Student: How can an antibody grip a site made mostly of loops, where charged side chains mix with prolines and exposed backbone? The target is a Streptomyces thioredoxin family protein.

Target: MELTVLVVPECPHTAPLRERLTRVLQGCTDVTVTWREVTDPEEAERLGMHGSPTLLVDGADPFARPDEEPSLSCRVLGLPSPDRLRRALARPDRP

Starting Fv: VH: QVQLVQSGAEVKKPGASVKVSCRASGYTFSDYFISWVRQAPGQGLEWMGWIRPRFDDPDYSQKLQGRVTMTTDTSTNTVYMELRTLQSDDTAVYYCARAYVSSGGKSKDDKKEVWGQGTTVTVSS VL: DVVMTQSPLSLPVTLGQPASISCRSSQSLVDNNGNNKLNWFQQGPGQSPRRLIYKASVRESGVPDRFSGSGSGTDFTLKISRVEAEDVGVYYCMQSLQNPYTFGGGTKVEIK

Modelled complex:
């Protein structure tokens, strides 16, 4: 399972998300986490970034809503809860 | 061509459950939400919830939470909507609709919302 | 719940003339990215609904450019620049900002 975290520079949510992911992933194997800094609007669109931070699970944002646009905005609302993260990382179906 | 084909009409008694299917074709099933909307006779539209086949995190209308369950079968590209404890005011046409997920690289046509033909559910004593 | 109020409830129109439908929400529909989470749907007689407009003003693929949406915050308008016979039906606005997503009561467009 590949996790990619898309962030903008100096986003205040980066450190809290890193801590929460570390805790949720404790004891997990076969998980690769890549942190990627994005500053280019065209790159944000290409990657499907929905603000900062965006967590991609095998290339898809599990917290996306219908018709959500790509964005470089640093989100004001809180991070997904540990339970939401664990559920999103659980795999009900494989492509 | 993108299609959503729903199961046929159902007649149920109060207290029963109904499970309506929505089979998708012509696109990558896991890349889109399926939303459910119902319409009582002579009335407007009511949103019921959505599900994304790729993730186990559906979002149900808080008005129906506890009575509705949405599930998927990726082997047949089908979404199911089950409504339990039916009452007469659950009589409606039930629609499924494809809703776009913001993923990079999608064209404007790939963003188009597509609707099923509707399934009439009648709840009568 | 966000209450969506449409007016008028019934709109008889003459072919070729403009039509305008109003939708008001009980609270702002602007999301954290500045987008208005307001949608417009059309339902012809005996047909499934179809989306015409999303994000208040963005036309869905395949929707004729005689349809336009405008407005922001709590006040929104759908305009048809020249009504055609195929435009008859019921039009609904819907907010997609917060659960439960809610529709307006509908506006029935008829040819005089």
């Amino acid at each position: 399972m590949e996790l990619t975290v898309l962030v903008v520079p100096e986003c205040p949510h980066t450190a809290p998300l890193r801590e929460r992911l570390t805790r949720v992933l404790q004891g997990c194997t076969d998980v690769t986490v890549t942190w990627r800094e994005v500053t280019d609007p065209e790159e944000a669109e290409r990657l499907g970034m929905h603000g900062s931070p965006t967590l991609l699970v095998d290339g898809a944002d599990p917290f996306a809503r219908p018709d959500e646009e790509p964005s470089l905005s640093c989100r004001v609302l809180g991070l997904p809860s540990p339970d939401r993260l664990r559920r999103a990382l659980a795999r009900p179906d494989r492509p | 061509q993108v299609q959503l084909v729903q199961s046929g009409a159902e007649v149920k008694k109060p207290g029963a459950s109904v499970k309506v299917s929505c089979r998708a074709s012509g696109y990558t099933f896991s890349d889109y939400f399926i939303s459910w909307v119902r319409q009582a006779p002579g009335q407007g539209l009511e949103w019921m919830g959505w599900i994304r086949p790729r993730f186990d995190d559906p979002d149900y209308s808080q008005k129906l939470q506890g009575r509705v369950t949405m599930t998927t079968d990726t082997s047949t590209n089908t979404v199911y909507m089950e409504l339990r404890t039916l009452q007469s005011d659950d009589t409606a046409v039930y629609y499924c609709a494809r809703a776009y997920v913001s993923s990079g690289g999608k064209s404007k046509d790939d963003k188009k919302e597509v609707w099923g033909q509707g399934t009439t559910v009648t709840v009568s004593s | 719940d966000v209450v969506m109020t449409q007016s008028p409830l019934s709109l008889p129109v003459t072919l070729g003339q403009p039509a305008s439908i109003s939708c008001r929400s009980s609270q702002s529909l602007v999301d954290n990215n500045g987008n208005n989470k307001l949608n417009w749907f059309q339902q012809g007689p005996g047909q499934s609904p179809r989306r015409l407009i999303y994000k208040a003003s963005v036309r869905e693929s395949g929707v004729p450019d005689r349809f336009s949406g405008s407005g922001s915050g709590t006040d929104f308008t759908l305009k048809i620049s020249r009504v055609e016979a195929e435009d008859v039906g019921v039009y609904y606005c819907m907010q997609s900002l917060q659960n439960p997503y809610t529709f307006g009561g509908g506006t029935k467009v008829e040819i005089k």

Tutor: It has to match both shape and polarity. Every structure, gain, loss and tie here is a computational estimate rather than a measurement. Binder residues carry VH or VL, unlabelled residues are the target's, and numbering is sequential along each chain.

Student: VH Ser102 hydrogen-bonds to His50, and VH Gly104 grazes Arg46 through Gly48. In which direction does VH S102M/G104P push binding?

Tutor: Nowhere; predicted binding stays put, so the parent sequence, our best so far, stands. Methionine lies against His50 and its surroundings, and proline against Arg46 and Leu47, perhaps just offsetting the lost hydrogen bonds.

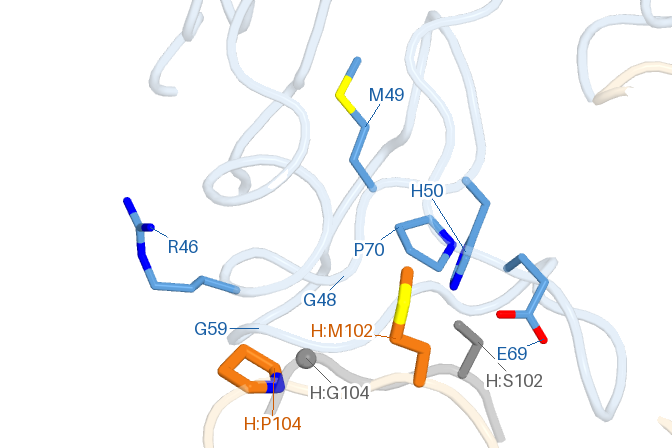
VH S102M/G104P near Arg46, His50 and Pro70, with old side chains gray, new ones orange and target residues blue. In every panel, a dashed line is a polar contact in that particular model; the text follows the consensus of the predictions, so the two can differ.

Student: VH Phe33 covers Ala64 through Pro66, VH Phe55 covers Val57 and Ala60 through Pro62, and VH Gly105 brushes Arg46. Is VH F33E/F55W/G105W an upgrade or a downgrade?

Tutor: A large predicted downgrade, with no reliable pose to explain it. Putting a charge in place of a packed ring may contribute.

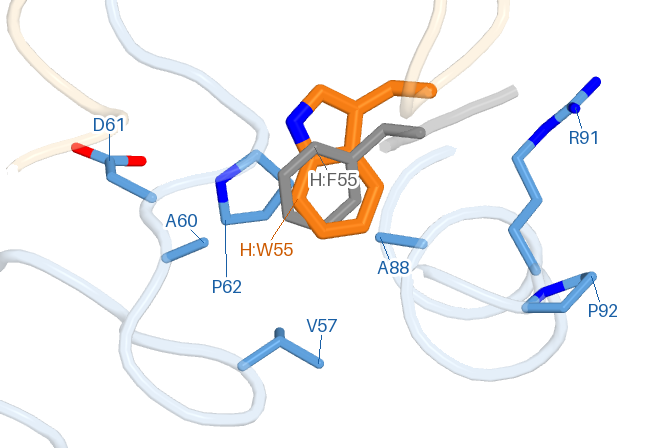
VH F55W near Val57, Ala60 and Pro62.

Student: VH Asp57 forms a salt bridge with Arg84, while VH Pro53 and VH Ser103 make no lasting contact. Is VH P53G/D57Y/S103L beneficial?

Tutor: No, it is predicted to be detrimental. Tyrosine cannot keep that salt bridge, but the pose is too uncertain to assign blame.

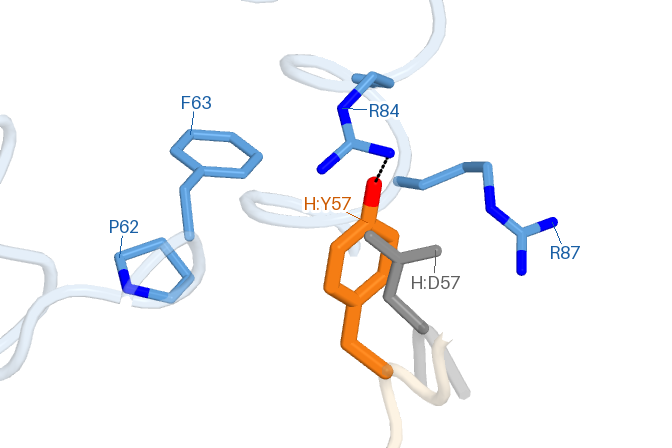
VH D57Y near Arg84 and Arg87.

Student: VH Phe33 and VH Ala99 both rest on Pro66, and VH Asp56 has no regular partner. Is VH F33Y/D56L/A99F an improvement?

Tutor: No, a predicted step backward. Tyrosine bonds to the Ala64 backbone and leucine meets Arg91 and Pro92, but VH Phe99 only skims Pro66, so its ring may fit poorly.

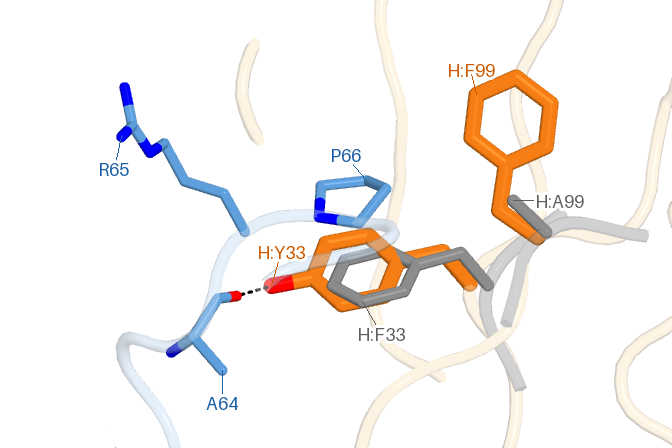
VH F33Y/A99F near Ala64, Arg65 and Pro66.

Student: VH Arg52 bonds to the Asp61 backbone, and VH Lys111 lacks a stable contact. True or false: VH R52Y/K111R would outperform the parent sequence.

Tutor: True, as modelled, and both mutations carry forward. VH Arg111 forms salt bridges with Asp67 and Glu69, while the tyrosine only grazes Ala60 through Pro62. Arginine's broad, positive tip plausibly suits this acidic pair, though neither mutation is tested alone.

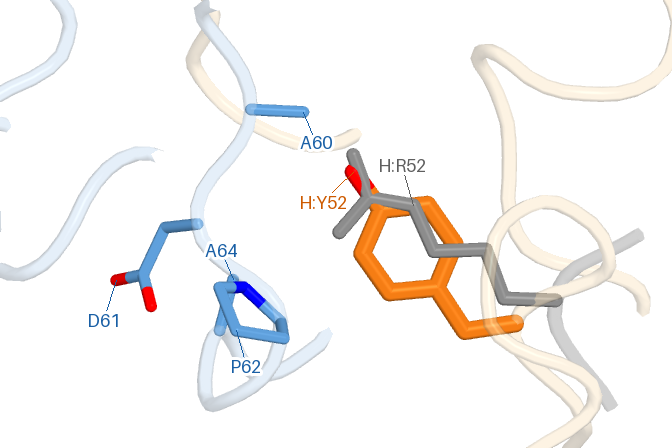
VH R52Y near Ala60, Asp61 and Pro62.

Student: Besides that light touch from VH Tyr52, VH Tyr100 lies against Asp67 and bonds to it backbone to backbone. Does VH Y52D/Y100F weaken or strengthen binding?

Tutor: It weakens predicted binding. Phenylalanine keeps the backbone bond but loses the packing, and the new aspartate sits near Asp61, where like charges may repel.

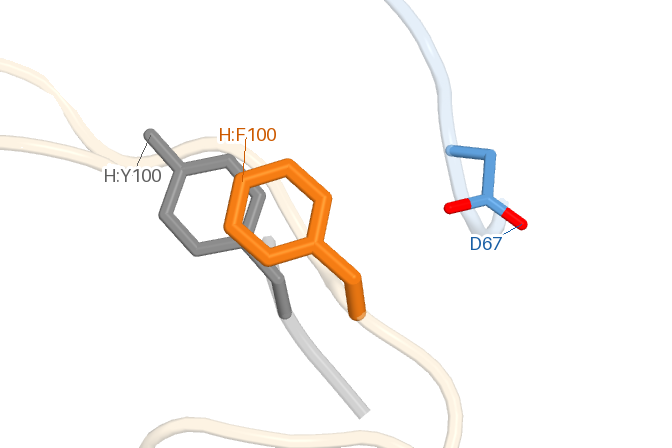
VH Y100F beside Asp67.

Student: VH Phe33 and VH Phe55 still cover the patches around Pro66 and Pro62. Which way does VH F33I/F55Y push binding?

Tutor: Downward, in the prediction. Isoleucine loses Ala64, and tyrosine bonds to the Ala60 backbone but leaves Val57. The new bond probably cannot repay the reduced packing.

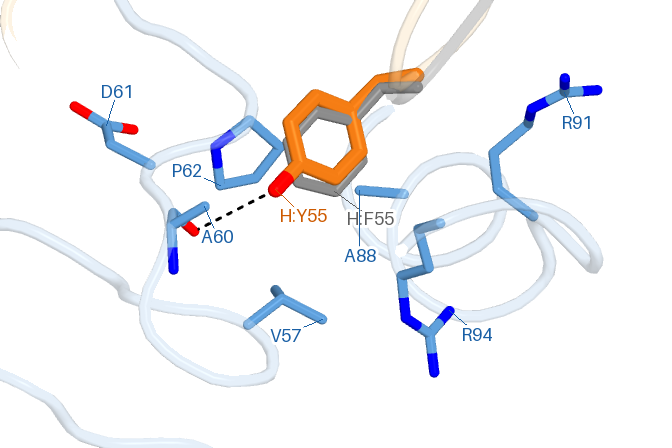
VH F55Y near Val57, Ala60 and Pro62.

Student: VH Gly105 brushes Arg46, VL Asp31 has no firm contact, and VL Tyr101 hydrogen-bonds to Arg65. Is VH G105R with VL D31N/Y101T an upgrade or a downgrade?

Tutor: A predicted upgrade, and the new parent sequence. VL Asn31, VL Asn33 and VL Asn35 all gain hydrogen bonds to Glu69, although VH Arg111 loses its bridge there. The new arginine skims Asp58 and Gly59, and threonine lets go of Arg65. Removing a negative charge near Glu69 may help, but the credit cannot be divided.

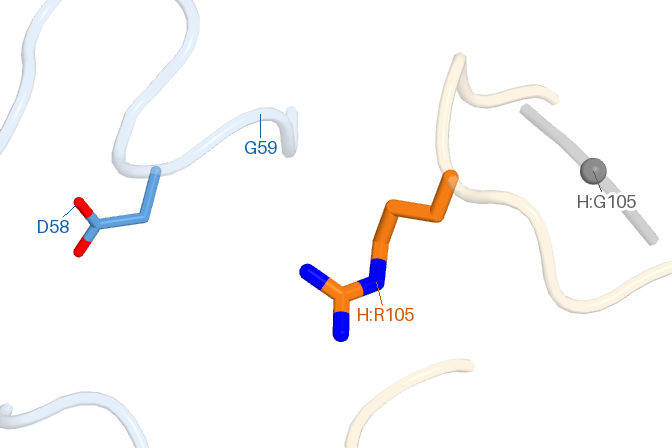
VH G105R near Asp58 and Gly59, with the old binder overlaid on the new pose.

Student: VH Tyr100 and VL Ser96 both hydrogen-bond to Asp67. Can VH Y100M with VL S96A be regarded as beneficial?

Tutor: No, it is computed to be detrimental. Methionine keeps the backbone bond, but alanine has no hydroxyl for Asp67, and VL Lys55 loses its bridge to Glu69. The hold on the acidic loop probably loosens.

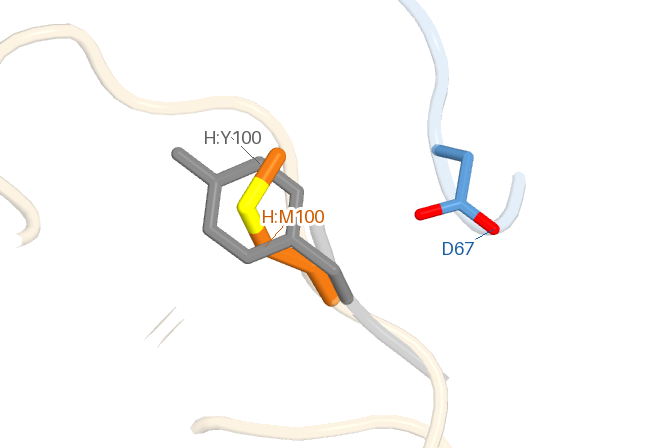
VH Y100M beside Asp67.

Student: VH Ala99 now just grazes Pro66, VL Asn35 bonds to Glu69, and VL Lys37 bridges Asp67 and Glu69. Is VH A99S with VL N35Y/K37R an improvement?

Tutor: No, it is predicted to be on par and is not kept. Serine meets Pro66, tyrosine leans on Glu69, and arginine bonds to the Pro66 and Asp67 backbone. Glu69 loses hydrogen bonds but regains VH Arg111, apparently an even trade.

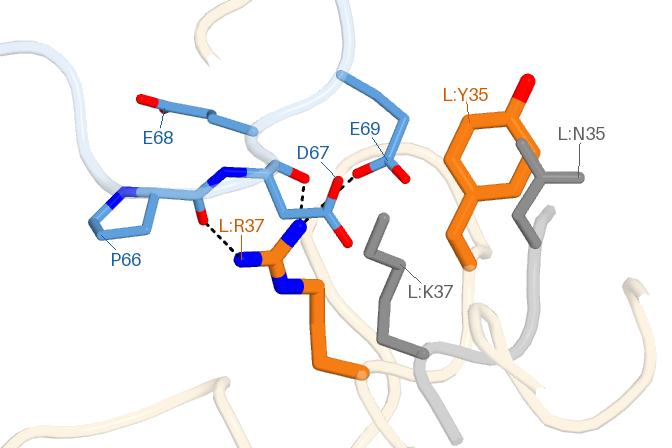
VL N35Y/K37R near Pro66, Asp67 and Glu69.

Student: VL Asn31 and VL Asn33 bond to Glu69, the latter also to the Pro70 backbone. True or false: VL N31G/N33E would outperform the parent sequence.

Tutor: False, they are expected to tie, so the parent sequence stays. Those bonds vanish and glutamate merely rests against Glu69, but the VH Arg111 bridge returns and may compensate.

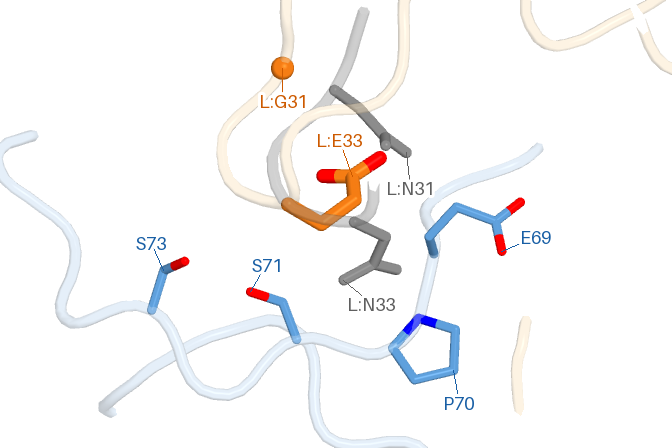
VL N31G/N33E near Glu69, Pro70 and Ser71.

Student: VH Tyr52 skims Ala60 through Pro62, and VH Ser103 skims Arg46, Gly48 and Gly59. Does VH Y52M/S103K weaken or strengthen binding?

Tutor: It weakens modelled binding. Methionine finds no lasting partner, while lysine bonds to the Gly59 backbone. These contacts do not readily explain the loss.

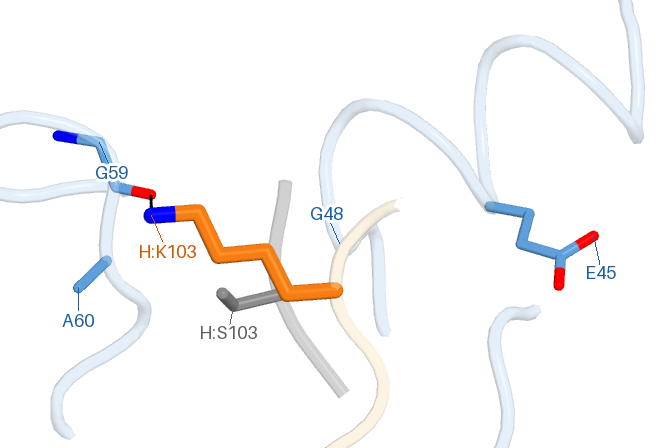
VH S103K near Glu45, Gly48 and Gly59.

Student: VH Phe55 spans Val57 and Ala60 through Pro62, and VL Ser96 bonds to Asp67. Where does VH F55I with VL S96I push binding?

Tutor: Downward, by prediction. VH Ile55 scarcely reaches Pro62 and Ala88, and VL Ile96 trades Asp67 for Arg65 and Pro66. Losing either the broad ring or the hydroxyl could be responsible.

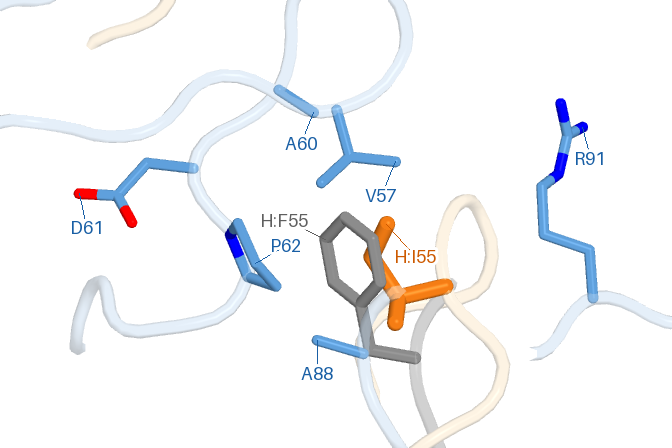
VH F55I near Val57, Pro62 and Ala88.

Student: VH Arg54 now forms a salt bridge with Asp93, and VL Asn35 bonds to Glu69. Is VH R54Y with VL N35R an upgrade or a downgrade?

Tutor: A steep predicted downgrade. This candidate has no trustworthy pose, so a lost salt bridge or crowding near Glu69 is only a guess.

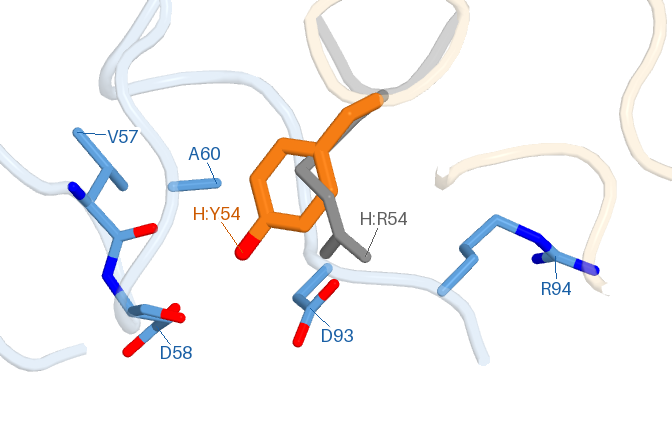
VH R54Y near Asp58 and Asp93, with the candidate overlaid on the earlier design's pose.

Student: VH Ala99 grazes Pro66, and VH Tyr100 holds Asp67 only through the backbone. Is VH A99Q/Y100W beneficial?

Tutor: Yes, it is predicted to be beneficial, and it is kept. Glutamine settles against Pro66, and tryptophan adds packing against Asp67 while preserving the backbone bond. VH Arg111 gains the Asp67 backbone and regains Glu69, which the VL asparagines release. Together the larger side chains probably fit this loop more closely.

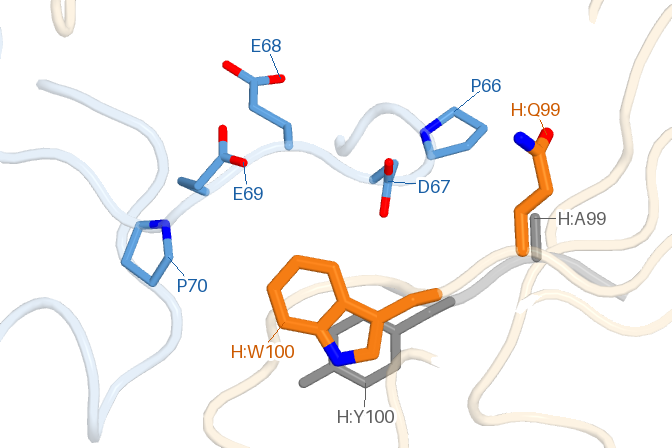
VH A99Q/Y100W near Pro66, Asp67 and Glu69.

Student: Which candidate is best overall?

Tutor: The one carrying VH R52Y/A99Q/Y100W/G105R/K111R and VL D31N/Y101T. Its interface is confidently modelled, and its predicted binding is far better than the starting design's.

Final Fv: VH: QVQLVQSGAEVKKPGASVKVSCRASGYTFSDYFISWVRQAPGQGLEWMGWIYPRFDDPDYSQKLQGRVTMTTDTSTNTVYMELRTLQSDDTAVYYCARQWVSSGRKSKDDRKEVWGQGTTVTVSS VL: DVVMTQSPLSLPVTLGQPASISCRSSQSLVNNNGNNKLNWFQQGPGQSPRRLIYKASVRESGVPDRFSGSGSGTDFTLKISRVEAEDVGVYYCMQSLQNPTTFGGGTKVEIK

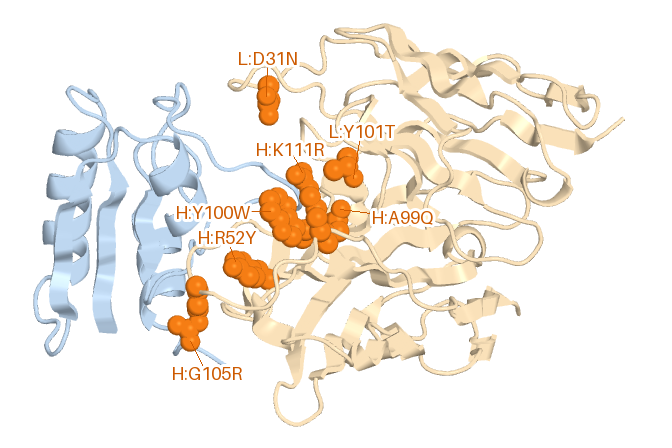
The final complex, with the target pale blue, the binder pale orange and side chains that differ from the start as orange spheres.

Student: So what does this target want from a binder?

Tutor: The predictions favor positive charge around Asp67 and Glu69, supplied by VH Arg111, VL Lys37, VL Arg51 and VL Lys55. They favor close packing along the same loop: VH Phe33, VH Trp50 and the flexible VH Gln99 at Pro66, and VH Trp100 at Asp67. The patch from Val57 to Pro62 suits the plain aromatic ring of VH Phe55. Hydrogen bonds from the VL asparagines to Glu69 appear exchangeable.

They argue against replacing VH Phe33, VH Phe55 or the small, polar VL Ser96, and more tentatively against replacing VH Arg54 or putting an acid beside Asp61. Since every candidate combines mutations, each preference remains an inference.